Tuning a nanobody against a Vairimorpha cell apoptosis-related protein

The target is a cell apoptosis-related protein from Vairimorpha, possibly a single domain of it.

Target sequence: MSNENKNDEILRQILDDRSYSSFGNLKHLNKDKFLKLQDMILEYYNTEHKRISYCEYLNIINKLEELTYKSEIRFKRKNDMFDLSDIE

Starting nanobody: EVQLVESGGGVVQPGGSLRLSCAASGSIFSFLFMAWYRQAPGKQRELVALIFRSGSTDSADSVKGRFTISRVNAKDTVYLQMNSLRPEDTALYYCYMLRGRGGNLPDYWGQGTLVTVSS

The two are predicted to dock like this:
Amino acid sequence: MSNENKNDEILRQILDDRSYSSFGNLKHLNKDKFLKLQDMILEYYNTEHKRISYCEYLNIINKLEELTYKSEIRFKRKNDMFDLSDIE
Amino acid sequence: EVQLVESGGGVVQPGGSLRLSCAASGSIFSFLFMAWYRQAPGKQRELVALIFRSGSTDSADSVKGRFTISRVNAKDTVYLQMNSLRPEDTALYYCYMLRGRGGNLPDYWGQGTLVTVSS
């Protein structure tokens, strides 16, 4: 296994800068979620053979949260990772 | 189009074991992950165990050490081995598959297989 550097290099190539930066933050904030999301992203790429747009990246994150965190997934929607409506 | 068919449910005594199977109709050429969910009467459906295409797995705390999800690479089949069953494991068990296709994340649910744990 121990191919963390290989996976990171692949992720750098298939995610845009915004997605890659957001994904990198998870490694230190929530390692379990990071690993699960990594598996989904890599397999999604293996199927689609295309770079992953920020919108697609957000869809994958939201789906994982939906499927694993029922009671903690409240208002997360595509394009709504920072819920500005909470300010108002 | 994918259809999921669960089998292996039944009635067992506490402490007993069952193995659930989930067969996909047609060849599964790709999935992001597969999972087992369960729903007991009067309760919300809950995640039991999941498996990624890579082979990585996880399971709910309530079943850790007792239930094991697995997959055979050459078959379009996922299994849930359930050991040390308890009455609170009584539920309808559903197979779930998430795919990534065409920029979308289509998902599929089986019809469920009933597991009853009673003395």
């Amino acid at each position: 296994m121990s191919n963390e550097n290989k996976n990171d290099e692949i992720l750098r190539q298939i995610l845009d800068d915004r997605s890659y930066s957001s994904f990198g933050n998870l490694k230190h904030l929530n390692k379990d979620k990071f690993l699960k999301l990594q598996d989904m992203i890599l397999e999604y790429y293996n199927t689609e053979h295309k770079r992953i747009s920020y919108c697609e990246y957000l869809n994958i994150i939201n789906k994982l949260e939906e499927l694993t965190y029922k009671s903690e997934i409240r208002f997360k929607r595509k394009n709504d990772m920072f819920d500005l409506s909470d300010i108002e | 189009e994918v259809q999921l068919v669960e089998s292996g449910g039944g009635v067992v005594q506490p402490g007993g074991s069952l193995r659930l199977s989930c067969a996909a109709s047609g060849s599964i050429f790709s999935f992001l992950f597969m999972a087992w969910y369960r729903q007991a009467p009067g309760k919300q459906r809950e995640l039991v165990a999941l498996i990624f295409r890579s082979g990585s797995t996880d399971s709910a705390d309530s079943v850790k050490g007792r239930f094991t999800i697995s997959r055979v690479n050459a078959k379009d089949t996922v299994y849930l081995q359930m050991n040390s069953l308890r009455p609170e494991d009584t539920a309808l068990y559903y197979c779930y598959m998430l795919r990534g296709r065409g920029g979308n994340l289509p998902d599929y649910w089986g019809q469920g297989t009933l597991v009853t744990v009673s003395s």

The site is almost entirely helical. It mixes acidic residues (Asp32, Asp39, Glu43, Glu48), lysines (Lys36, Lys63) and hydrophobic surface (Met40, Tyr44, Ile60, Leu67). The nanobody meets it with its binding loops, CDR1 to CDR3, and some framework. Numbering is sequential along each chain, with no antibody scheme. All structures and binding effects described here come from computation rather than experiment. Each round makes substitutions in the incumbent, the best nanobody so far, and is judged against it.

Round 1 makes R53S+G100V, and predicted affinity increases. In CDR2, Arg53 only rests against target Glu43, whereas Ser53 also hydrogen-bonds to it. In CDR3, Val100 fills space that glycine left, contacting target Tyr44, Thr47 and Glu48, and the backbone of binder Gly103 gains hydrogen bonds to that tyrosine and glutamate. Either substitution could be responsible, and both enter the incumbent.

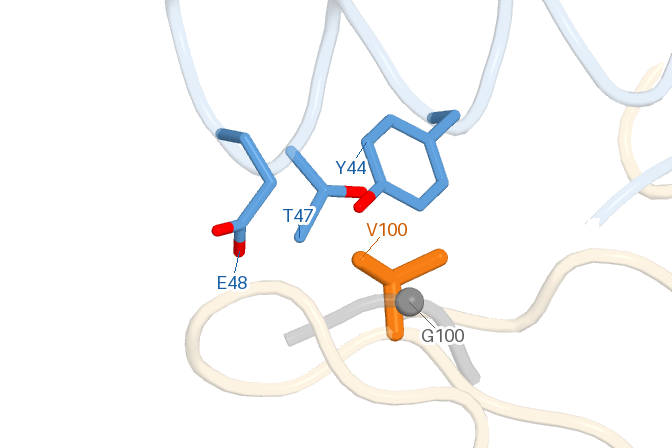
G100V beside target Tyr44, Thr47 and Glu48, with the old side chain gray, the new one orange and the target's residues blue. Each close-up shows one of several predicted models, with close polar atoms joined by dashes; the text follows the consensus of the predictions, so the two can differ.

Round 2 tries G102F+G103P, and predicted affinity decreases sharply. Phe102 reaches target Tyr44, Glu56 and Ile60, but the backbone hydrogen bonds of both glycines vanish, and CDR1 loses contacts too. Proline has no amide hydrogen and restricts the backbone, so the loop may no longer take the shape those bonds need.

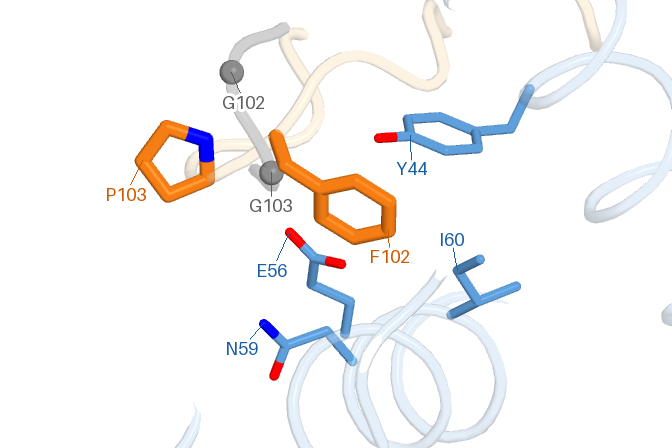
G102F+G103P near target Tyr44, Glu56, Asn59 and Ile60, with the old binder overlaid on the new pose.

Round 3, S53D+S54I+D107T, is computed to be highly unfavorable. The variant cannot be placed reliably, so only the old contacts offer clues. Asp53 would bring negative charge to target Glu43, Ile54 lacks the hydroxyl that bonded to target Asp39, and Thr107 cannot keep the CDR3 salt bridge to target Lys63.

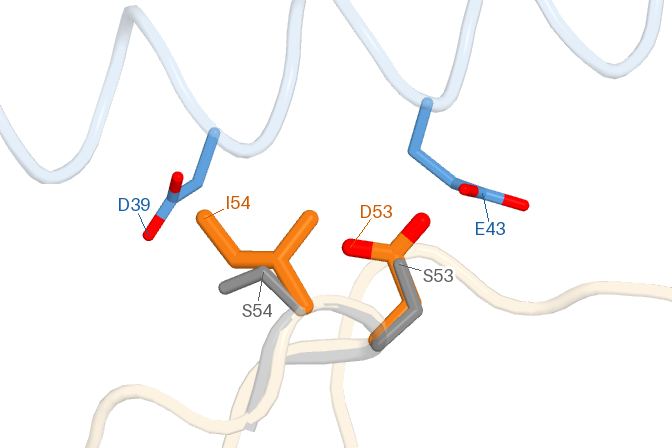
S54I and S53D by target Asp39 and Glu43, overlaid on the earlier pose.

Round 4 brings S53R+S54T, with a strongly negative predicted effect. Arg53 forms a salt bridge with target Glu43, and Thr54 keeps the hydrogen bond to target Asp39. These contacts do not explain the loss: an attractive charge pair is no guarantee of a better design.

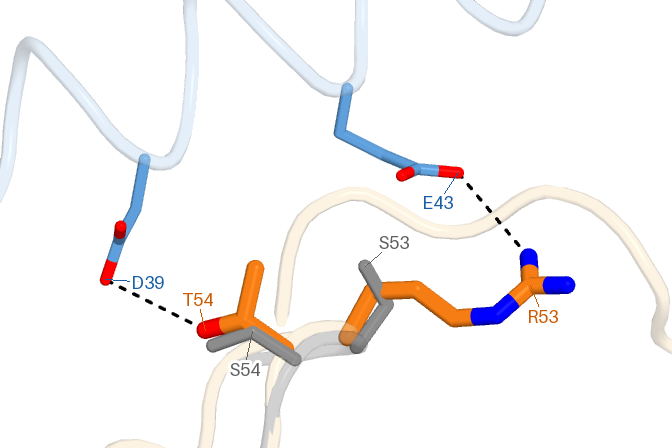
S53R+S54T at target Asp39 and Glu43, with the old binder overlaid on the new pose.

With S53N+G102N in round 5, predicted affinity is essentially unchanged. Asn53 bonds to target Glu43 as serine did, and Asn102 retains the backbone bond to target Glu48, although binder Gly103 loses its bond to target Tyr44. Compact polar residues appear tolerable at both positions. The incumbent stays.

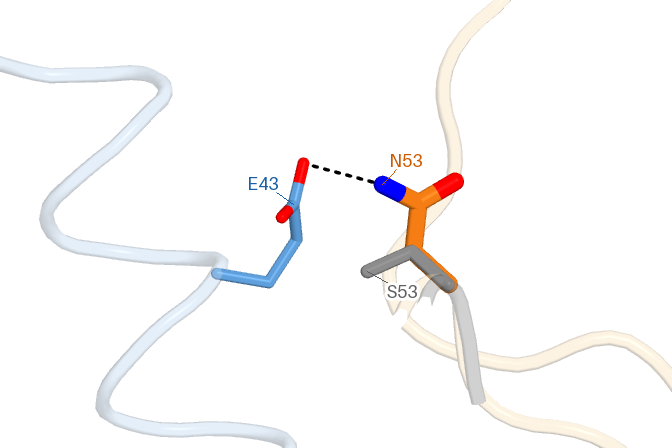
S53N next to target Glu43.

Round 6 tests S53P+Y96N, and predicted affinity decreases steeply. No dependable complex emerges. Proline removes the hydroxyl facing target Glu43, while asparagine replaces the CDR3 ring that covered target Leu67, plausibly weakening both a polar and a hydrophobic contact.

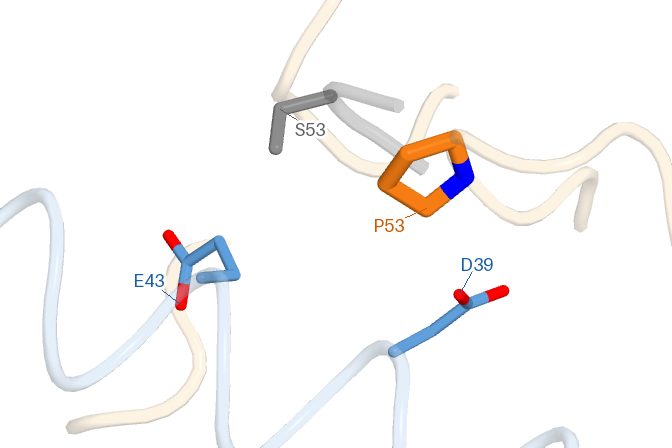
S53P near target Asp39 and Glu43.

In round 7, S54D+G103F+D107G is computed to be very unfavorable. The binding geometry becomes uncertain. Asp54 could repel target Asp39, Phe103 adds bulk where the backbone bonded to target Tyr44 and Glu48, and Gly107 gives up the charge paired with target Lys63.

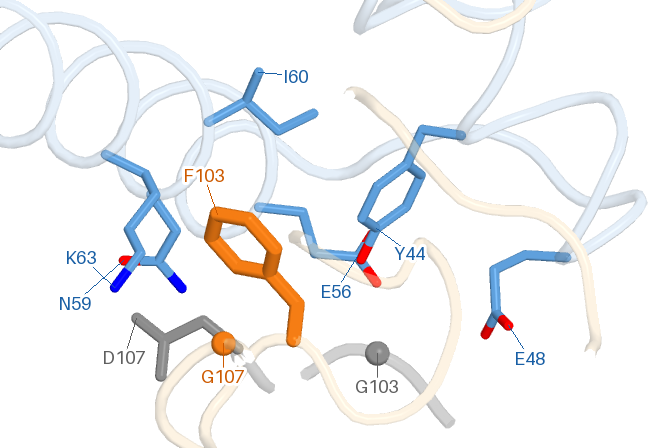
G103F and D107G near target Tyr44, Glu48 and Lys63, overlaid on the earlier pose.

Round 8 combines S56F+R101P+N104S, and the predicted effect is large and negative. The model finds no trustworthy arrangement. In CDR2, Ser56 had hydrogen-bonded to target Asp39, which phenylalanine's side chain cannot do. Binder Arg101 and Asn104 only grazed the target, but replacing them, especially with proline, may reshape CDR3.

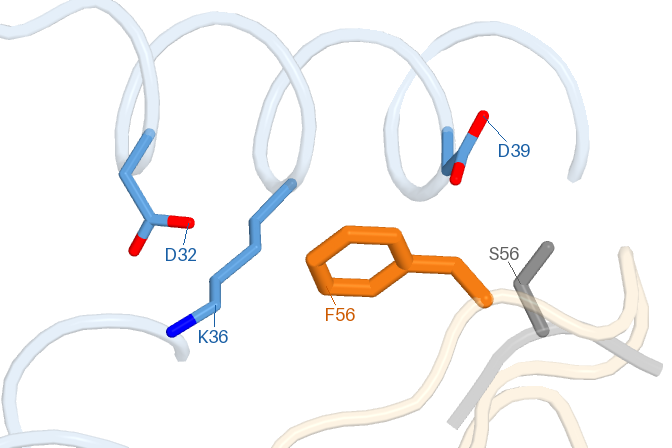
S56F among target Asp32, Lys36 and Asp39.

S54N+L105S follows in round 9, where predicted affinity decreases greatly. The variant's placement is unresolved. In the incumbent, CDR3's Leu105 nestles among target Tyr44, Asn59, Ile60 and Lys63, a space serine is probably too small and polar to fill. Asn54 may also disturb the bond to target Asp39.

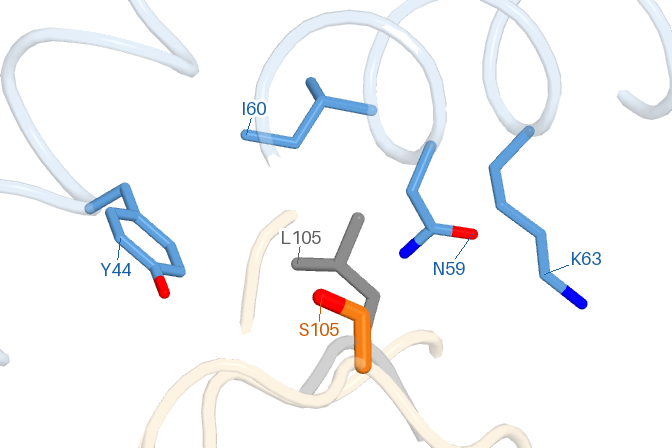
L105S amid target Tyr44, Asn59, Ile60 and Lys63.

Round 10, S30Y+F52Y+D58E, has a negative predicted effect. The nanobody shifts on the target. Tyr30 in CDR1 loses serine's hydrogen bond to target Thr47, and Tyr52 in CDR2 trades target Lys36 for Glu43. Asp58 had a salt bridge to that lysine, whereas Glu58 lacks it and sits near the like charge of target Asp39. A new bond from binder Ser54 to target Glu43 apparently fails to compensate.

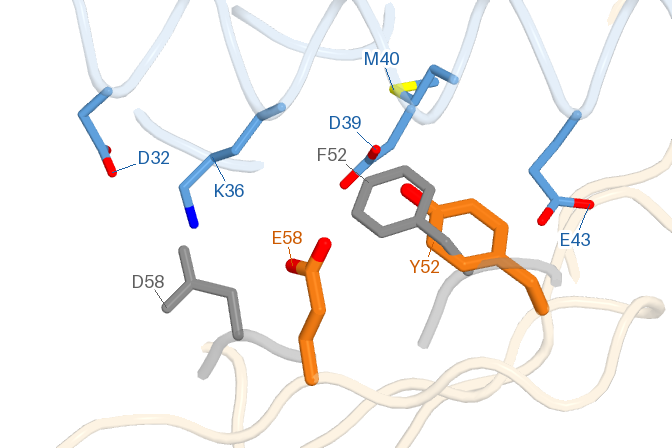
F52Y and D58E near target Asp32, Lys36, Asp39, Met40 and Glu43.

Round 11 introduces F52G+L98Y, and predicted affinity decreases drastically. There is no reliable structure to inspect. Glycine strips away the side chain that lay across target Lys36, Asp39 and Met40, and tyrosine may crowd the spot where CDR3's Leu98 met target Lys63.

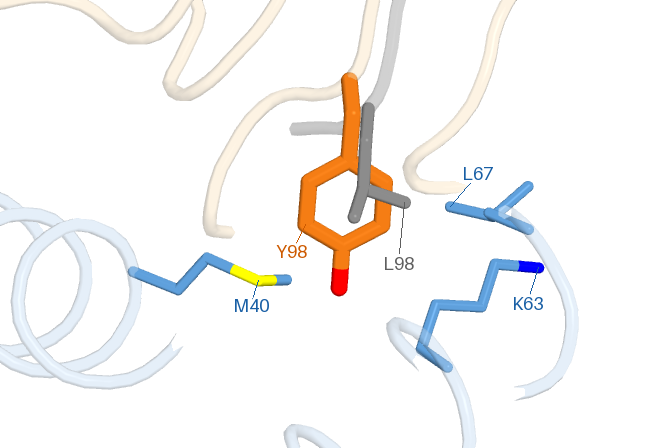
L98Y near target Met40, Lys63 and Leu67, overlaid on the earlier pose.

For round 12, F33T+S56P is computed to be strongly unfavorable. The docking is again uncertain. Threonine offers less hydrophobic surface to target Met40 and Leu67 than CDR1's Phe33 did, and proline may bend CDR2 while removing a bond to target Asp39.

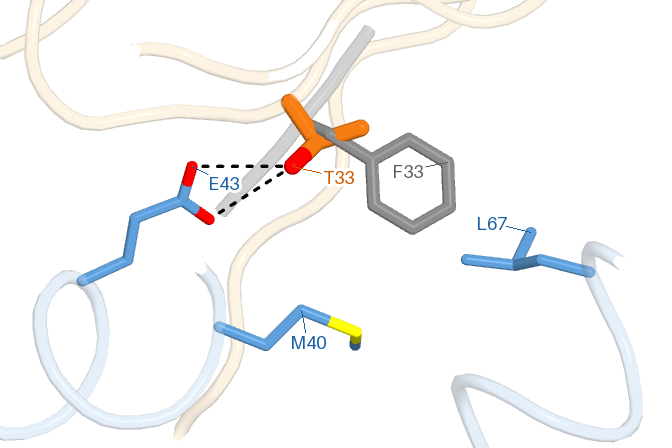
F33T near target Met40, Glu43 and Leu67.

Round 13 makes F33L+D107E, and the predicted effect is positive. Leu33 keeps the contacts with target Met40 and Leu67, so an aromatic ring seems unnecessary there. The longer Glu107 retains the salt bridge to target Lys63 and also lies against it. Binder Ser30 loses its bond to target Thr47. The pair is carried forward, with the credit undivided.

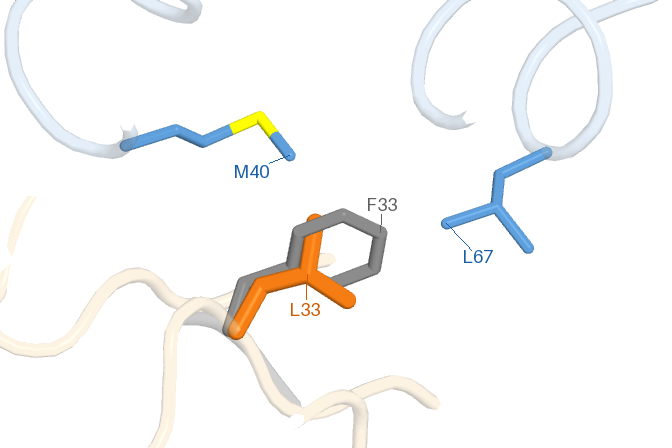
F33L against target Met40 and Leu67.

Round 14 tries F52L+E107D, leaving predicted affinity about level. Leu52 covers target Lys36, Asp39 and Met40 as phenylalanine did. Asp107 keeps the salt bridge without the extra packing, and binder Leu33 slips off target Met40. Neither substitution is kept.

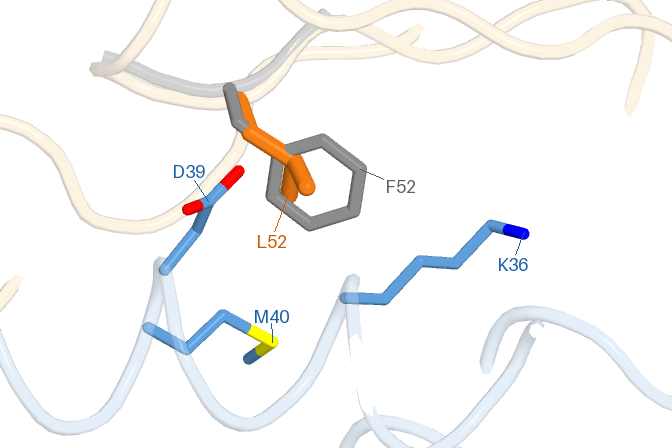
F52L against target Lys36, Asp39 and Met40.

With L50P+S54Q in round 15, predicted affinity decreases. In CDR2, Pro50 loses leucine's contact with target Lys36, while Gln54 still hydrogen-bonds to target Asp39, now through backbone. CDR2 gains other contacts, but binder Leu105 and Glu107 lose packing against target Ile60 and Lys63, respectively, suggesting a cost that spreads to CDR3.

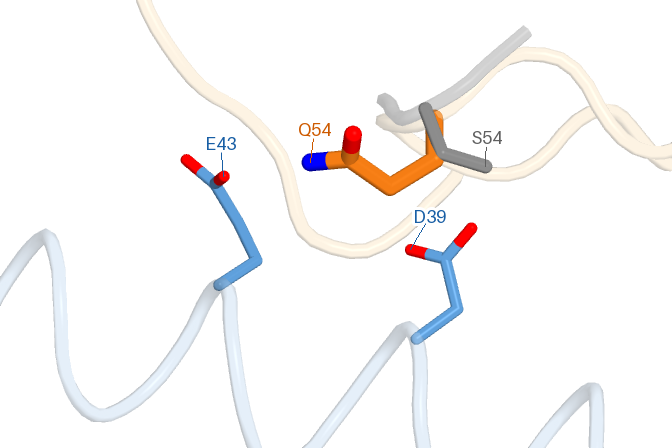
S54Q near target Asp39 and Glu43.

Round 16, S56Y+E107D, is computed to be roughly neutral. Tyr56 exchanges serine's bond to target Asp39 for one to target Asp32 and leans on target Lys36, so a ring can fit here. Asp107 keeps its salt bridge, and binder Ser30 gains bonds to target Glu43 and Thr47. The incumbent stands.

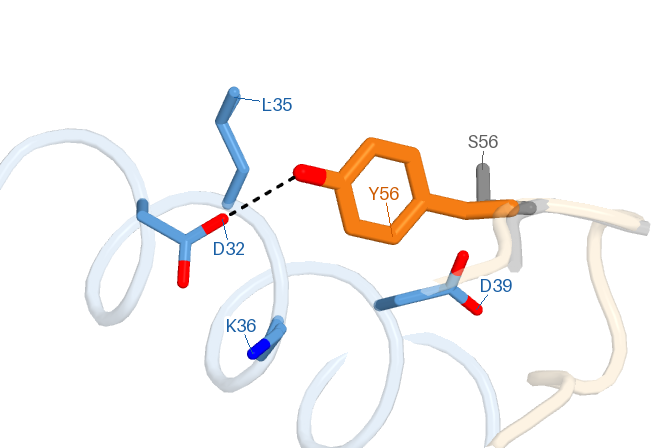
S56Y among target Asp32, Leu35, Lys36 and Asp39.

Round 17 combines F52L+P106I+E107D and is computed to be favorable. Leu52 and Asp107 behave as in round 14, while binder Leu32 loses target Met40 and binder Ser56 loses its bond to target Asp39. P106I is the only difference from that neutral variant, which points to it as the source of the gain. Neither proline nor isoleucine holds a steady target contact, so the effect may come through CDR3's shape or flexibility. All three substitutions enter the incumbent.

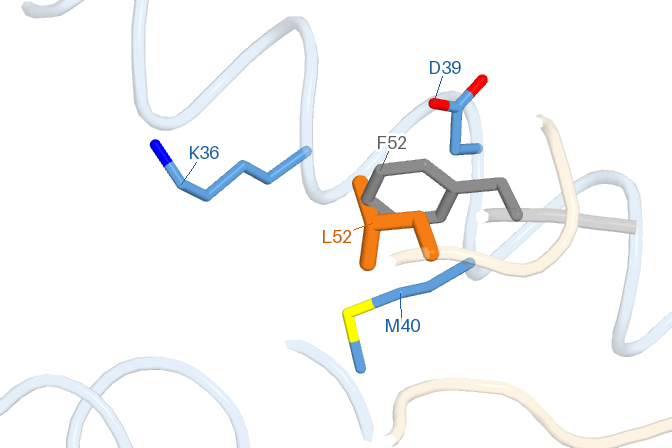
F52L beside target Lys36, Asp39 and Met40.

In round 18, S53D+Y96L+R101K, predicted affinity decreases. Asp53 loses the hydrogen bond to target Glu43 and sets a like charge beside it. Leu96 still touches target Leu67, and Lys101, like arginine, only brushes target Glu48. Repulsion is a plausible cause, though it is not isolated.

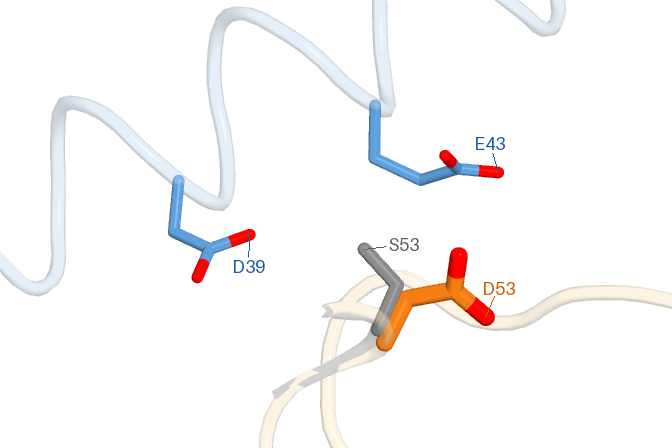
S53D near target Asp39 and Glu43.

Round 19 tests S30K+L33V, and the predicted effect is negative. Lys30 reaches target Glu43 and Thr47, which serine only skimmed, and bonds to the backbone of target Asn46. Val33 touches target Met40 as well as Leu67. However, binder Leu50 leaves target Lys36 and binder Ser53 loses its bond to target Glu43, so CDR1's gains may come at CDR2's expense.

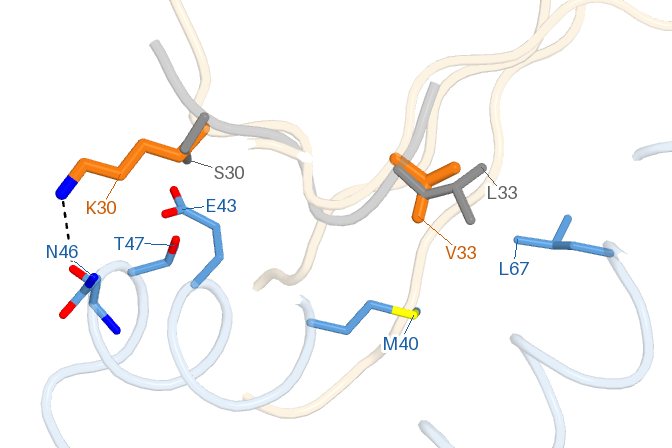
L33V+S30K near target Met40, Glu43, Asn46, Thr47 and Leu67, with the old binder overlaid on the new pose.

The best design overall comes from round 17 and differs from the start by F33L+F52L+R53S+G100V+P106I. Its predicted affinity is far higher, and its interface is modelled with confidence.

Final nanobody: EVQLVESGGGVVQPGGSLRLSCAASGSIFSFLLMAWYRQAPGKQRELVALILSSGSTDSADSVKGRFTISRVNAKDTVYLQMNSLRPEDTALYYCYMLRVRGGNLIDYWGQGTLVTVSS

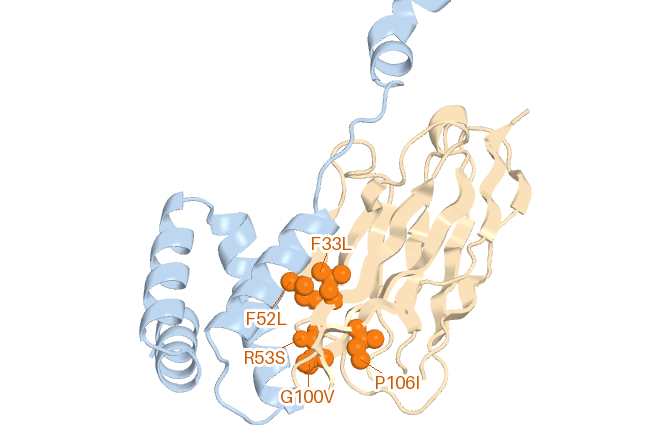
The final complex, with the target pale blue, the binder pale orange and the side chains that differ from the start as orange spheres.

The predictions favor hydrophobic side chains across this helical face: leucine at binder position 33 for target Leu67, leucine or phenylalanine at 52 for target Met40, and Val100 and Leu105 around target Tyr44. Binder Leu32, Leu50, Tyr96 and Leu98 extend that coverage, and framework Tyr37 and Leu47 meet target Leu67 and Thr68. They also favor small neutral hydrogen-bonding residues at binder positions 53 and 54, facing target Glu43 and Asp39, with Asp58 opposite target Lys36 and either acid at 107 opposite target Lys63. In CDR3, they favor Gly103, whose backbone bonds to target Tyr44 and Glu48, and isoleucine over proline at 106.

The changes to avoid are less certain, since each came with others. The predictions weigh against acids at binder positions 53 and 54, new prolines in CDR2 or CDR3, loss of the charge at 107, and small or polar replacements at 33, 52 and 105.